Q: The middle aspartate in a run of three marks this site on protein-L-isoaspartate O-methyltransferase from Alphaproteobacteria. The target sequence is: MMDFARARRTMVDTQIRVNDVTDTRIVDALMAVPREDFVPEALRPLAYLDDDLAVKGEGGSRGARYLVEPVVLARMIQAAGIGAGDRVLDVGAATGYSSAVLARIAGSVVAVEEDGDLASRARAALGGDSRVTLVEGPLGEGAADRGPFDVILLEGAVELVPQALLGQLNEGGRLVAVVGTGRAAKCMIHARLGEEYSVRPAFDAAIPLLPGFEKPRGFVF

The starting 65-residue minibinder is: PTEEERRNARHRKEVERLIIRLIQSPKMTPKLRKRLDQALSMFENFDATPEEQVVVLRHLVAKLN

The two are predicted to dock like this:
Amino acid sequence: MMDFARARRTMVDTQIRVNDVTDTRIVDALMAVPREDFVPEALRPLAYLDDDLAVKGEGGSRGARYLVEPVVLARMIQAAGIGAGDRVLDVGAATGYSSAVLARIAGSVVAVEEDGDLASRARAALGGDSRVTLVEGPLGEGAADRGPFDVILLEGAVELVPQALLGQLNEGGRLVAVVGTGRAAKCMIHARLGEEYSVRPAFDAAIPLLPGFEKPRGFVF
Amino acid sequence: PTEEERRNARHRKEVERLIIRLIQSPKMTPKLRKRLDQALSMFENFDATPEEQVVVLRHLVAKLN
């Protein structure tokens, strides 16, 4: 049986740290969270490969659901600039791996997952961690009744960032998401400045789409 | 040979077949090659069973399509 503890340490040392992840809190969080406990049993040998992992296949019109590859996730978390007192919204938490990592860094985490099976698996994997509140509901609606948030992370690529999520940011808060697909996709940071949002690129990344964040038909220019 | 030994022998043959398929594929990309290199290192260094190796390699082969 694969030595997952050694694989985790090696992922951190040879994949995470060498890709500009320098925040020791993020490194320590990744070392502490057993990613293999957040993937289907049959796929545990894949847990520490630097790849997006399908944690639910297509079961309807929504398509497959994924855990974001560890390097992109780590870089998104670092780009967000999370402080120990920050309130974080984790949108599309799937089986809860990202929320478990965030819980070791942030002041609190609200995880949103709309798929009932994924939400049930996340509750089990998170084991009642009091730092994470799991909300089962539409991803694009976030968790306004538990907001506002200092950081919002989207756990998959989006074509459009909903105003409903941006409106849940505190002043100076930031939403971090991979915007676009394919070779043009970039992790973007949206920072709240009063009633407006500044937007800047952080790094290039391509990850699977998070269902429900497509541009409205007819807005292609 | 035990049932376990027979099973491991079958999986080792499959591992060899999957690695050859990946290395010889014209669809191999630099990104996928990096993942293969990571996987091979994991097999050597982390006591991956032949069965576990097949799981990882089949995942990589699926990316060729």

How does it meet that aspartate?

A: All structures and binding effects here are predicted, not measured. The aspartate, target D51, lies in a loop and forms salt bridges with binder R35 and K63 and a hydrogen bond with binder H59. The binder's second and third helices face the target, and the loop joining them lies near the target's N-terminus.

Q: What does Q38M do in the binder's second helix?

A: The design is inferior by the score. Q38 hydrogen-bonds to the backbone of target Y48 and D50 and rests against L49. Methionine keeps the L49 contact and adds target Q15, but cannot replace those hydrogen bonds, which probably explains the loss.

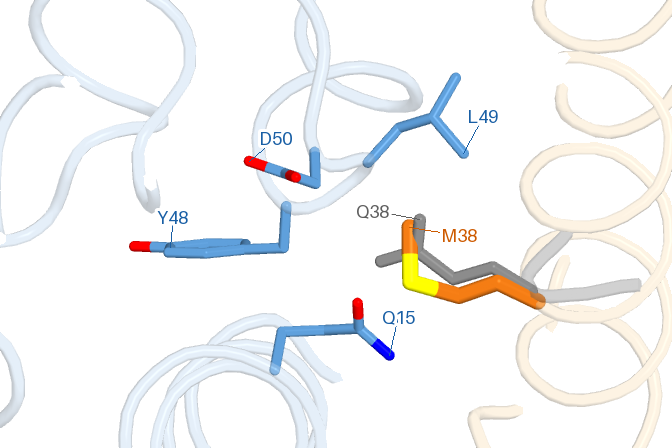
Q38M beside target Q15, Y48, L49 and D50, with the old side chain gray, the new one orange and target residues blue. These views use one predicted model apiece and draw its polar contacts as dashes; the discussion ignores those that don't recur across predictions.

Q: And A48K, in the binder's loop?

A: It is computed to be unfavorable. Alanine only grazes target M2, whereas lysine lies against M2 and P45 and hydrogen-bonds to the P45 backbone. Those gains may be outweighed elsewhere: binder M42 loses target M2, binder E52 loses target M1, and binder F46 loses its backbone hydrogen bond with target D3.

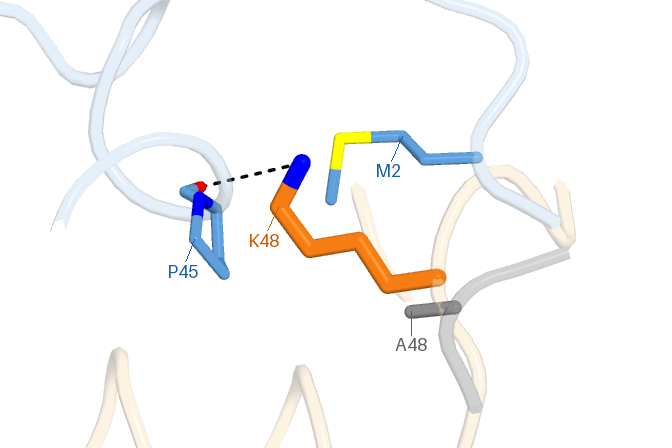
A48K with target M2 and P45.

Q: How does F46R fare in the same loop?

A: The score is about level. F46 lies against target R6, A7 and T10, besides bonding to the D3 backbone. Arginine merely brushes R6, while binder T49 gains contact with target M1. The aromatic ring seems dispensable, and the starting sequence remains the parent.

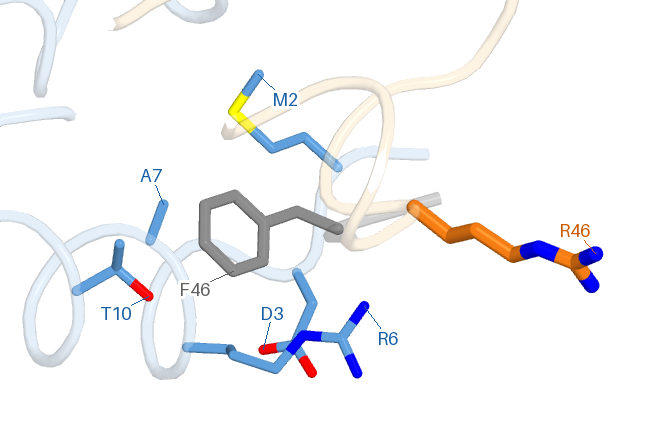
F46R with target M2, D3, R6, A7 and T10.

Q: What about T49V?

A: This is computed to be strongly unfavorable, and the variant cannot be placed reliably on the target. Loop residue T49 hardly touches target M1, so its contacts do not explain the result. Its hydroxyl, which valine lacks, might stabilize the start of the binder's third helix.

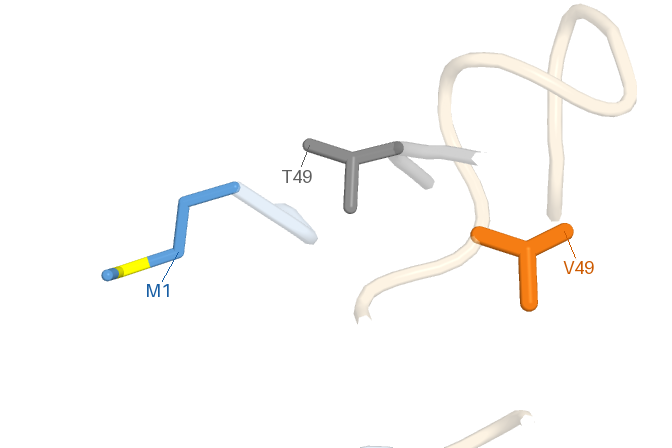
T49V laid onto the earlier design's pose, near target M1.

Q: What happens with A48T?

A: The score hardly moves. Threonine makes fuller contact with target M2, and binder D47 gains a backbone hydrogen bond with target M1. Binder E52 stops resting against M2, however, so the changes may cancel.

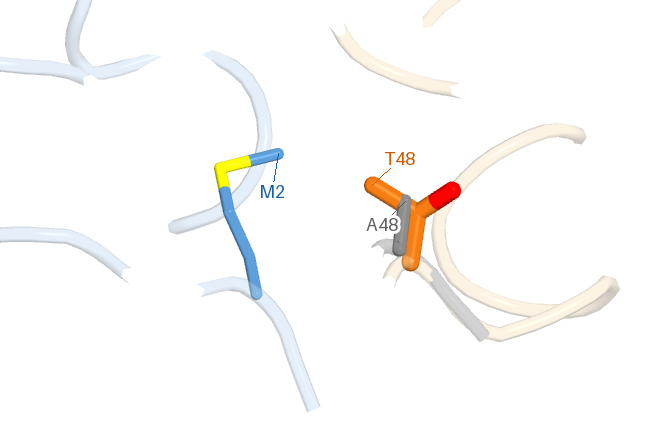
A48T with target M2.

Q: And A48P?

A: It is computed to be roughly neutral. Proline also settles against target M2 as binder E52 loses that packing, and binder V55 gains target L46. The loop apparently tolerates a rigid residue here. Neither this substitution nor A48T is kept.

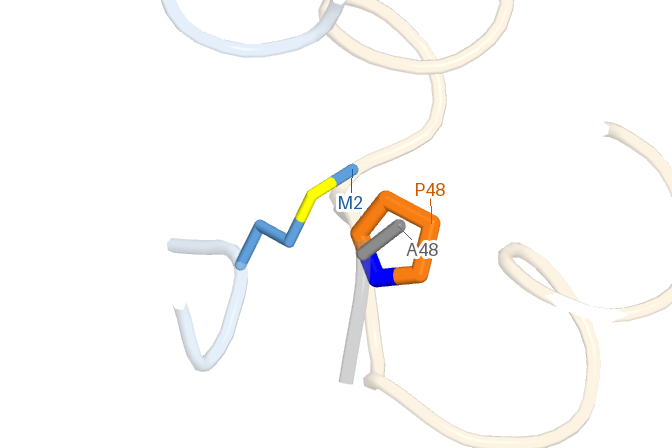
A48P with target M2.

Q: What does R35P do in the second helix?

A: By the score, it is inferior. R35 forms salt bridges with target D51 and E69 and hydrogen-bonds to the D50 backbone. Proline offers only a faint touch on target L49. Losing a positive charge beside this acidic patch is a likely cause, though proline may also distort the helix.

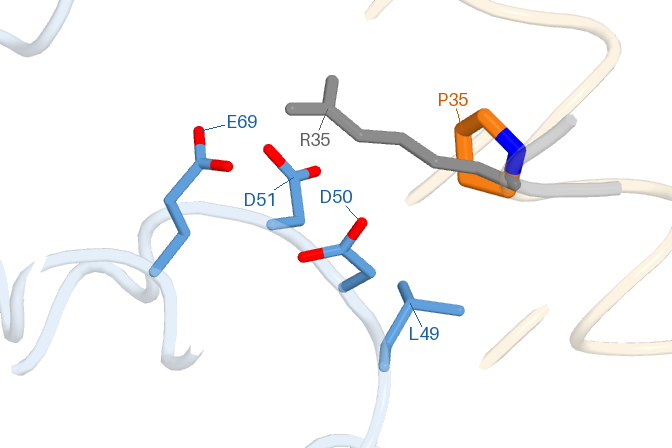
R35P with target L49, D50, D51 and E69.

Q: How does Q38K compare with the parent sequence?

A: It is computed to be unfavorable. Lysine just reaches target Q15, giving up the L49 contact and the hydrogen bonds to Y48 and D50. Binder V55 gains target L43, but that does not appear to compensate. Both replacements for Q38 lose the backbone bonds, suggesting that its neutral amide suits this spot.

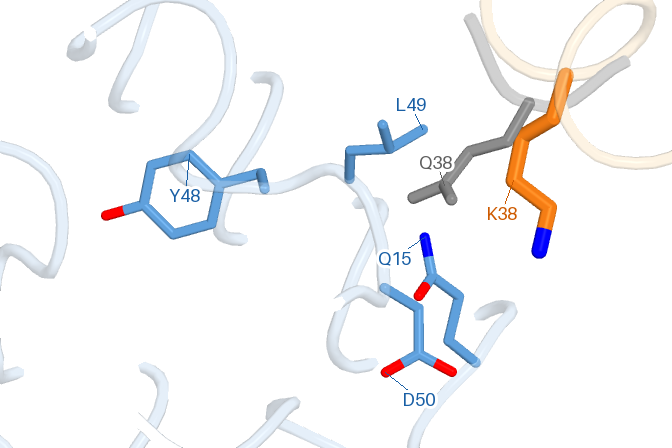
Q38K with target Q15, Y48, L49 and D50.

Q: What about H59S, in the third helix?

A: The result is inferior by the score. Histidine both leans on target L46 and hydrogen-bonds to D51. Serine keeps the L46 contact, and binder V55 again gains target L43, but the bond to D51 disappears, presumably because serine is too short.

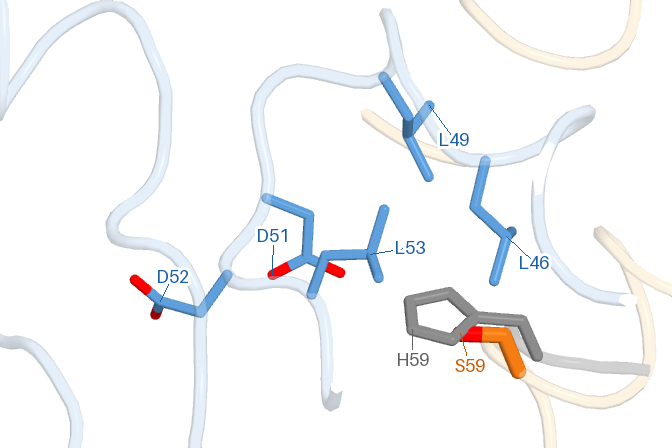
H59S with target L46, L49, D51, D52 and L53.

Q: How does F46L fare?

A: It is superior by the score and becomes the parent sequence. Leucine retains the backbone hydrogen bond with target D3 and the contacts with R6 and A7, while losing T10. Nothing new appears to explain the gain. A smaller nonpolar side chain may simply fit this helical surface more comfortably.

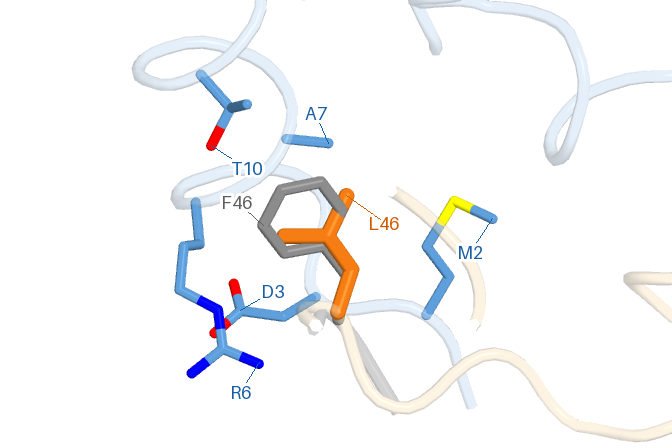
F46L with target M2, D3, R6, A7 and T10.

Q: What does D47N do on that background?

A: The score is essentially unchanged, so it is not kept. Loop residue D47 only skims target M1, M2 and R6, and asparagine skims M1 and M2. The negative charge seems to contribute little.

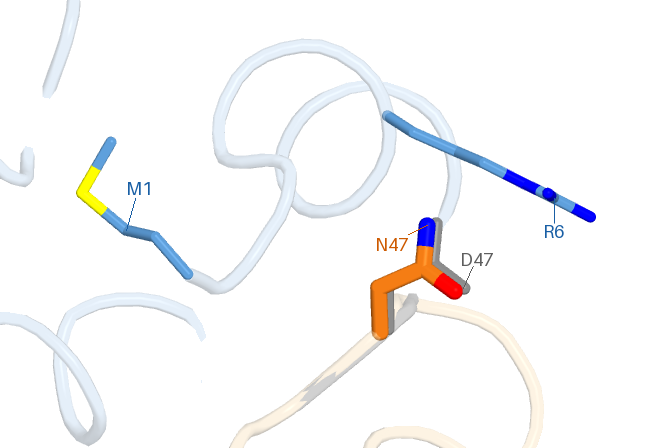
D47N with target M1 and R6.

Q: And A48Y?

A: This is computed to be favorable and joins F46L in the parent sequence. Where alanine grazes target M2, tyrosine lies against M2 and P45 and hydrogen-bonds to the P45 backbone. Binder M42 loses target M2, binder E52 loses target M1, and binder L46 loses its bond to target D3.

Lysine shows the same gains and losses with the opposite outcome, so contacts alone cannot separate them. An uncharged ring may suit methionine and proline better than a flexible, charged chain, although the comparison is imperfect because only the tyrosine design includes F46L.

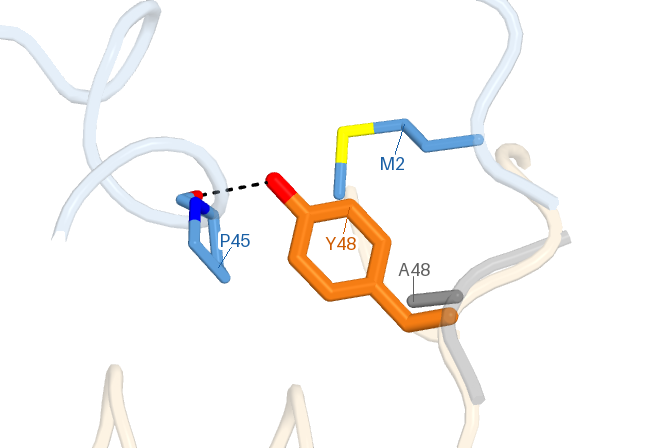
A48Y with target M2 and P45.

Q: What happens with D47E?

A: It is computed to be about neutral, and the parent sequence stays. The longer acid keeps only a glancing contact with target R6. As with asparagine, this points to a position at the fringe of the interface.

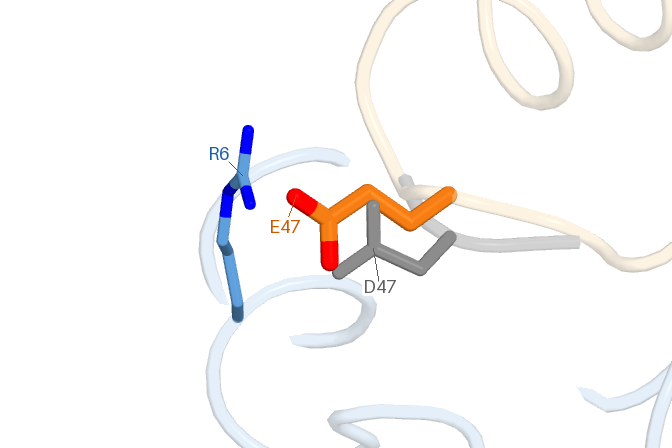
D47E with target R6.

Q: How about L60I, in the third helix?

A: The score is much the same, and it is not carried forward. Leucine and isoleucine each make only marginal contact with target L49, so shifting the branch point changes little at the interface.

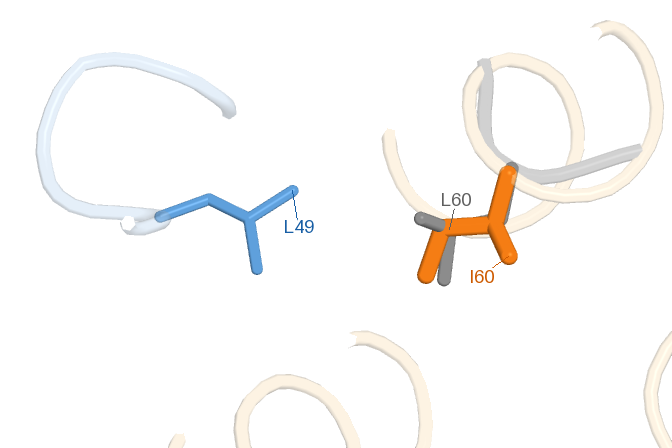
L60I with target L49.

Q: What does M42E do in the second helix?

A: The design is far inferior by the score. In the parent sequence, M42 rests against target L49. Glutamate loses that contact and only brushes target T10 and Y48. A charged group is probably a poor partner for this nonpolar spot.

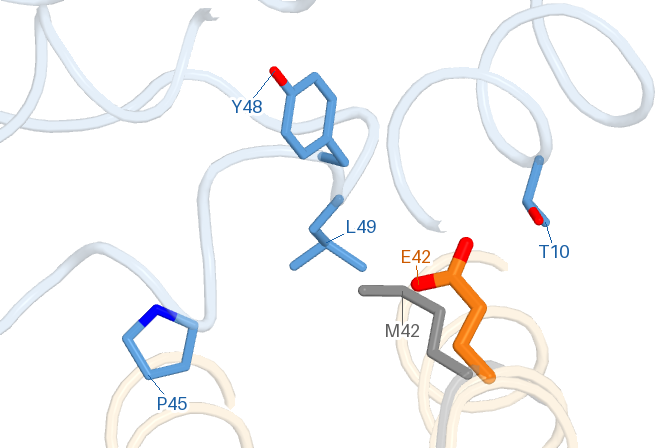
M42E with target T10, P45, Y48 and L49.

Q: And M42V?

A: It too is computed to be strongly unfavorable. Valine is nonpolar, yet it also loses target L49 and scarcely reaches T10. Together, the two substitutions suggest that the position needs methionine's reach as well as its nonpolar character.

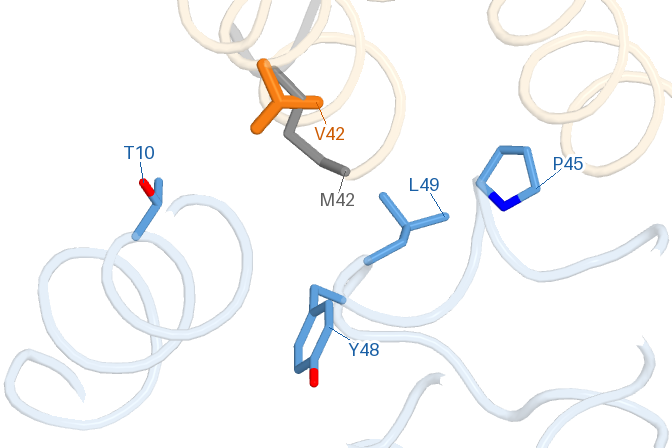
M42V with target T10, P45, Y48 and L49.

Q: Which design is best overall?

A: The one carrying F46L and A48Y, which is far superior to the start by the score and has a confidently predicted interface. Its sequence is: PTEEERRNARHRKEVERLIIRLIQSPKMTPKLRKRLDQALSMFENLDYTPEEQVVVLRHLVAKLN

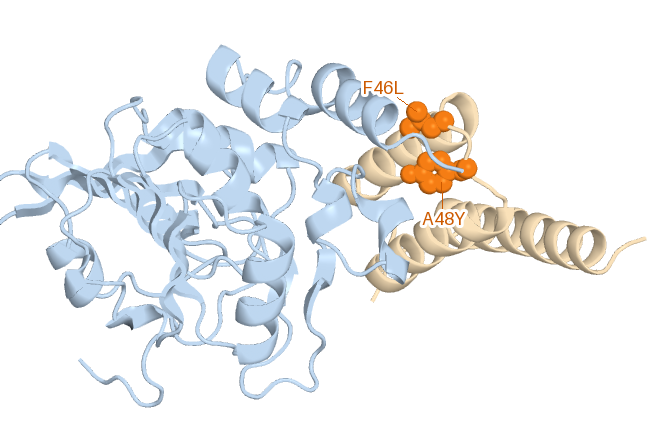
The final complex, with the target pale blue, the binder pale orange, and the side chains changed by F46L and A48Y as orange spheres.

Q: What does this target want from a binder?

A: The predictions favor polar side chains around the target's acidic loop. Binder R35 bridges D51 and E69, Q38 bonds to the backbone of target Y48 and D50, and H59 reaches D51. Binder K31 and K63 add salt bridges to E69 and D51, respectively, though neither is tested by substitution.

Beside these, the predictions favor a long nonpolar side chain at binder position 42 against target L49, leucine at 46 against target R6 and A7, and tyrosine at 48 against target M2 and P45. Binder E52, V55 and V56, also untested, cover target P45, with V56 extending to target L46. Binder positions 47 and 60 tolerate the conservative changes tried.

In the binder, the predictions argue against proline at 35, methionine or lysine at 38, lysine at 48 and serine at 59. They weigh most heavily against a short or charged residue at 42 and against valine in place of T49, even though that threonine has almost no contact with the target.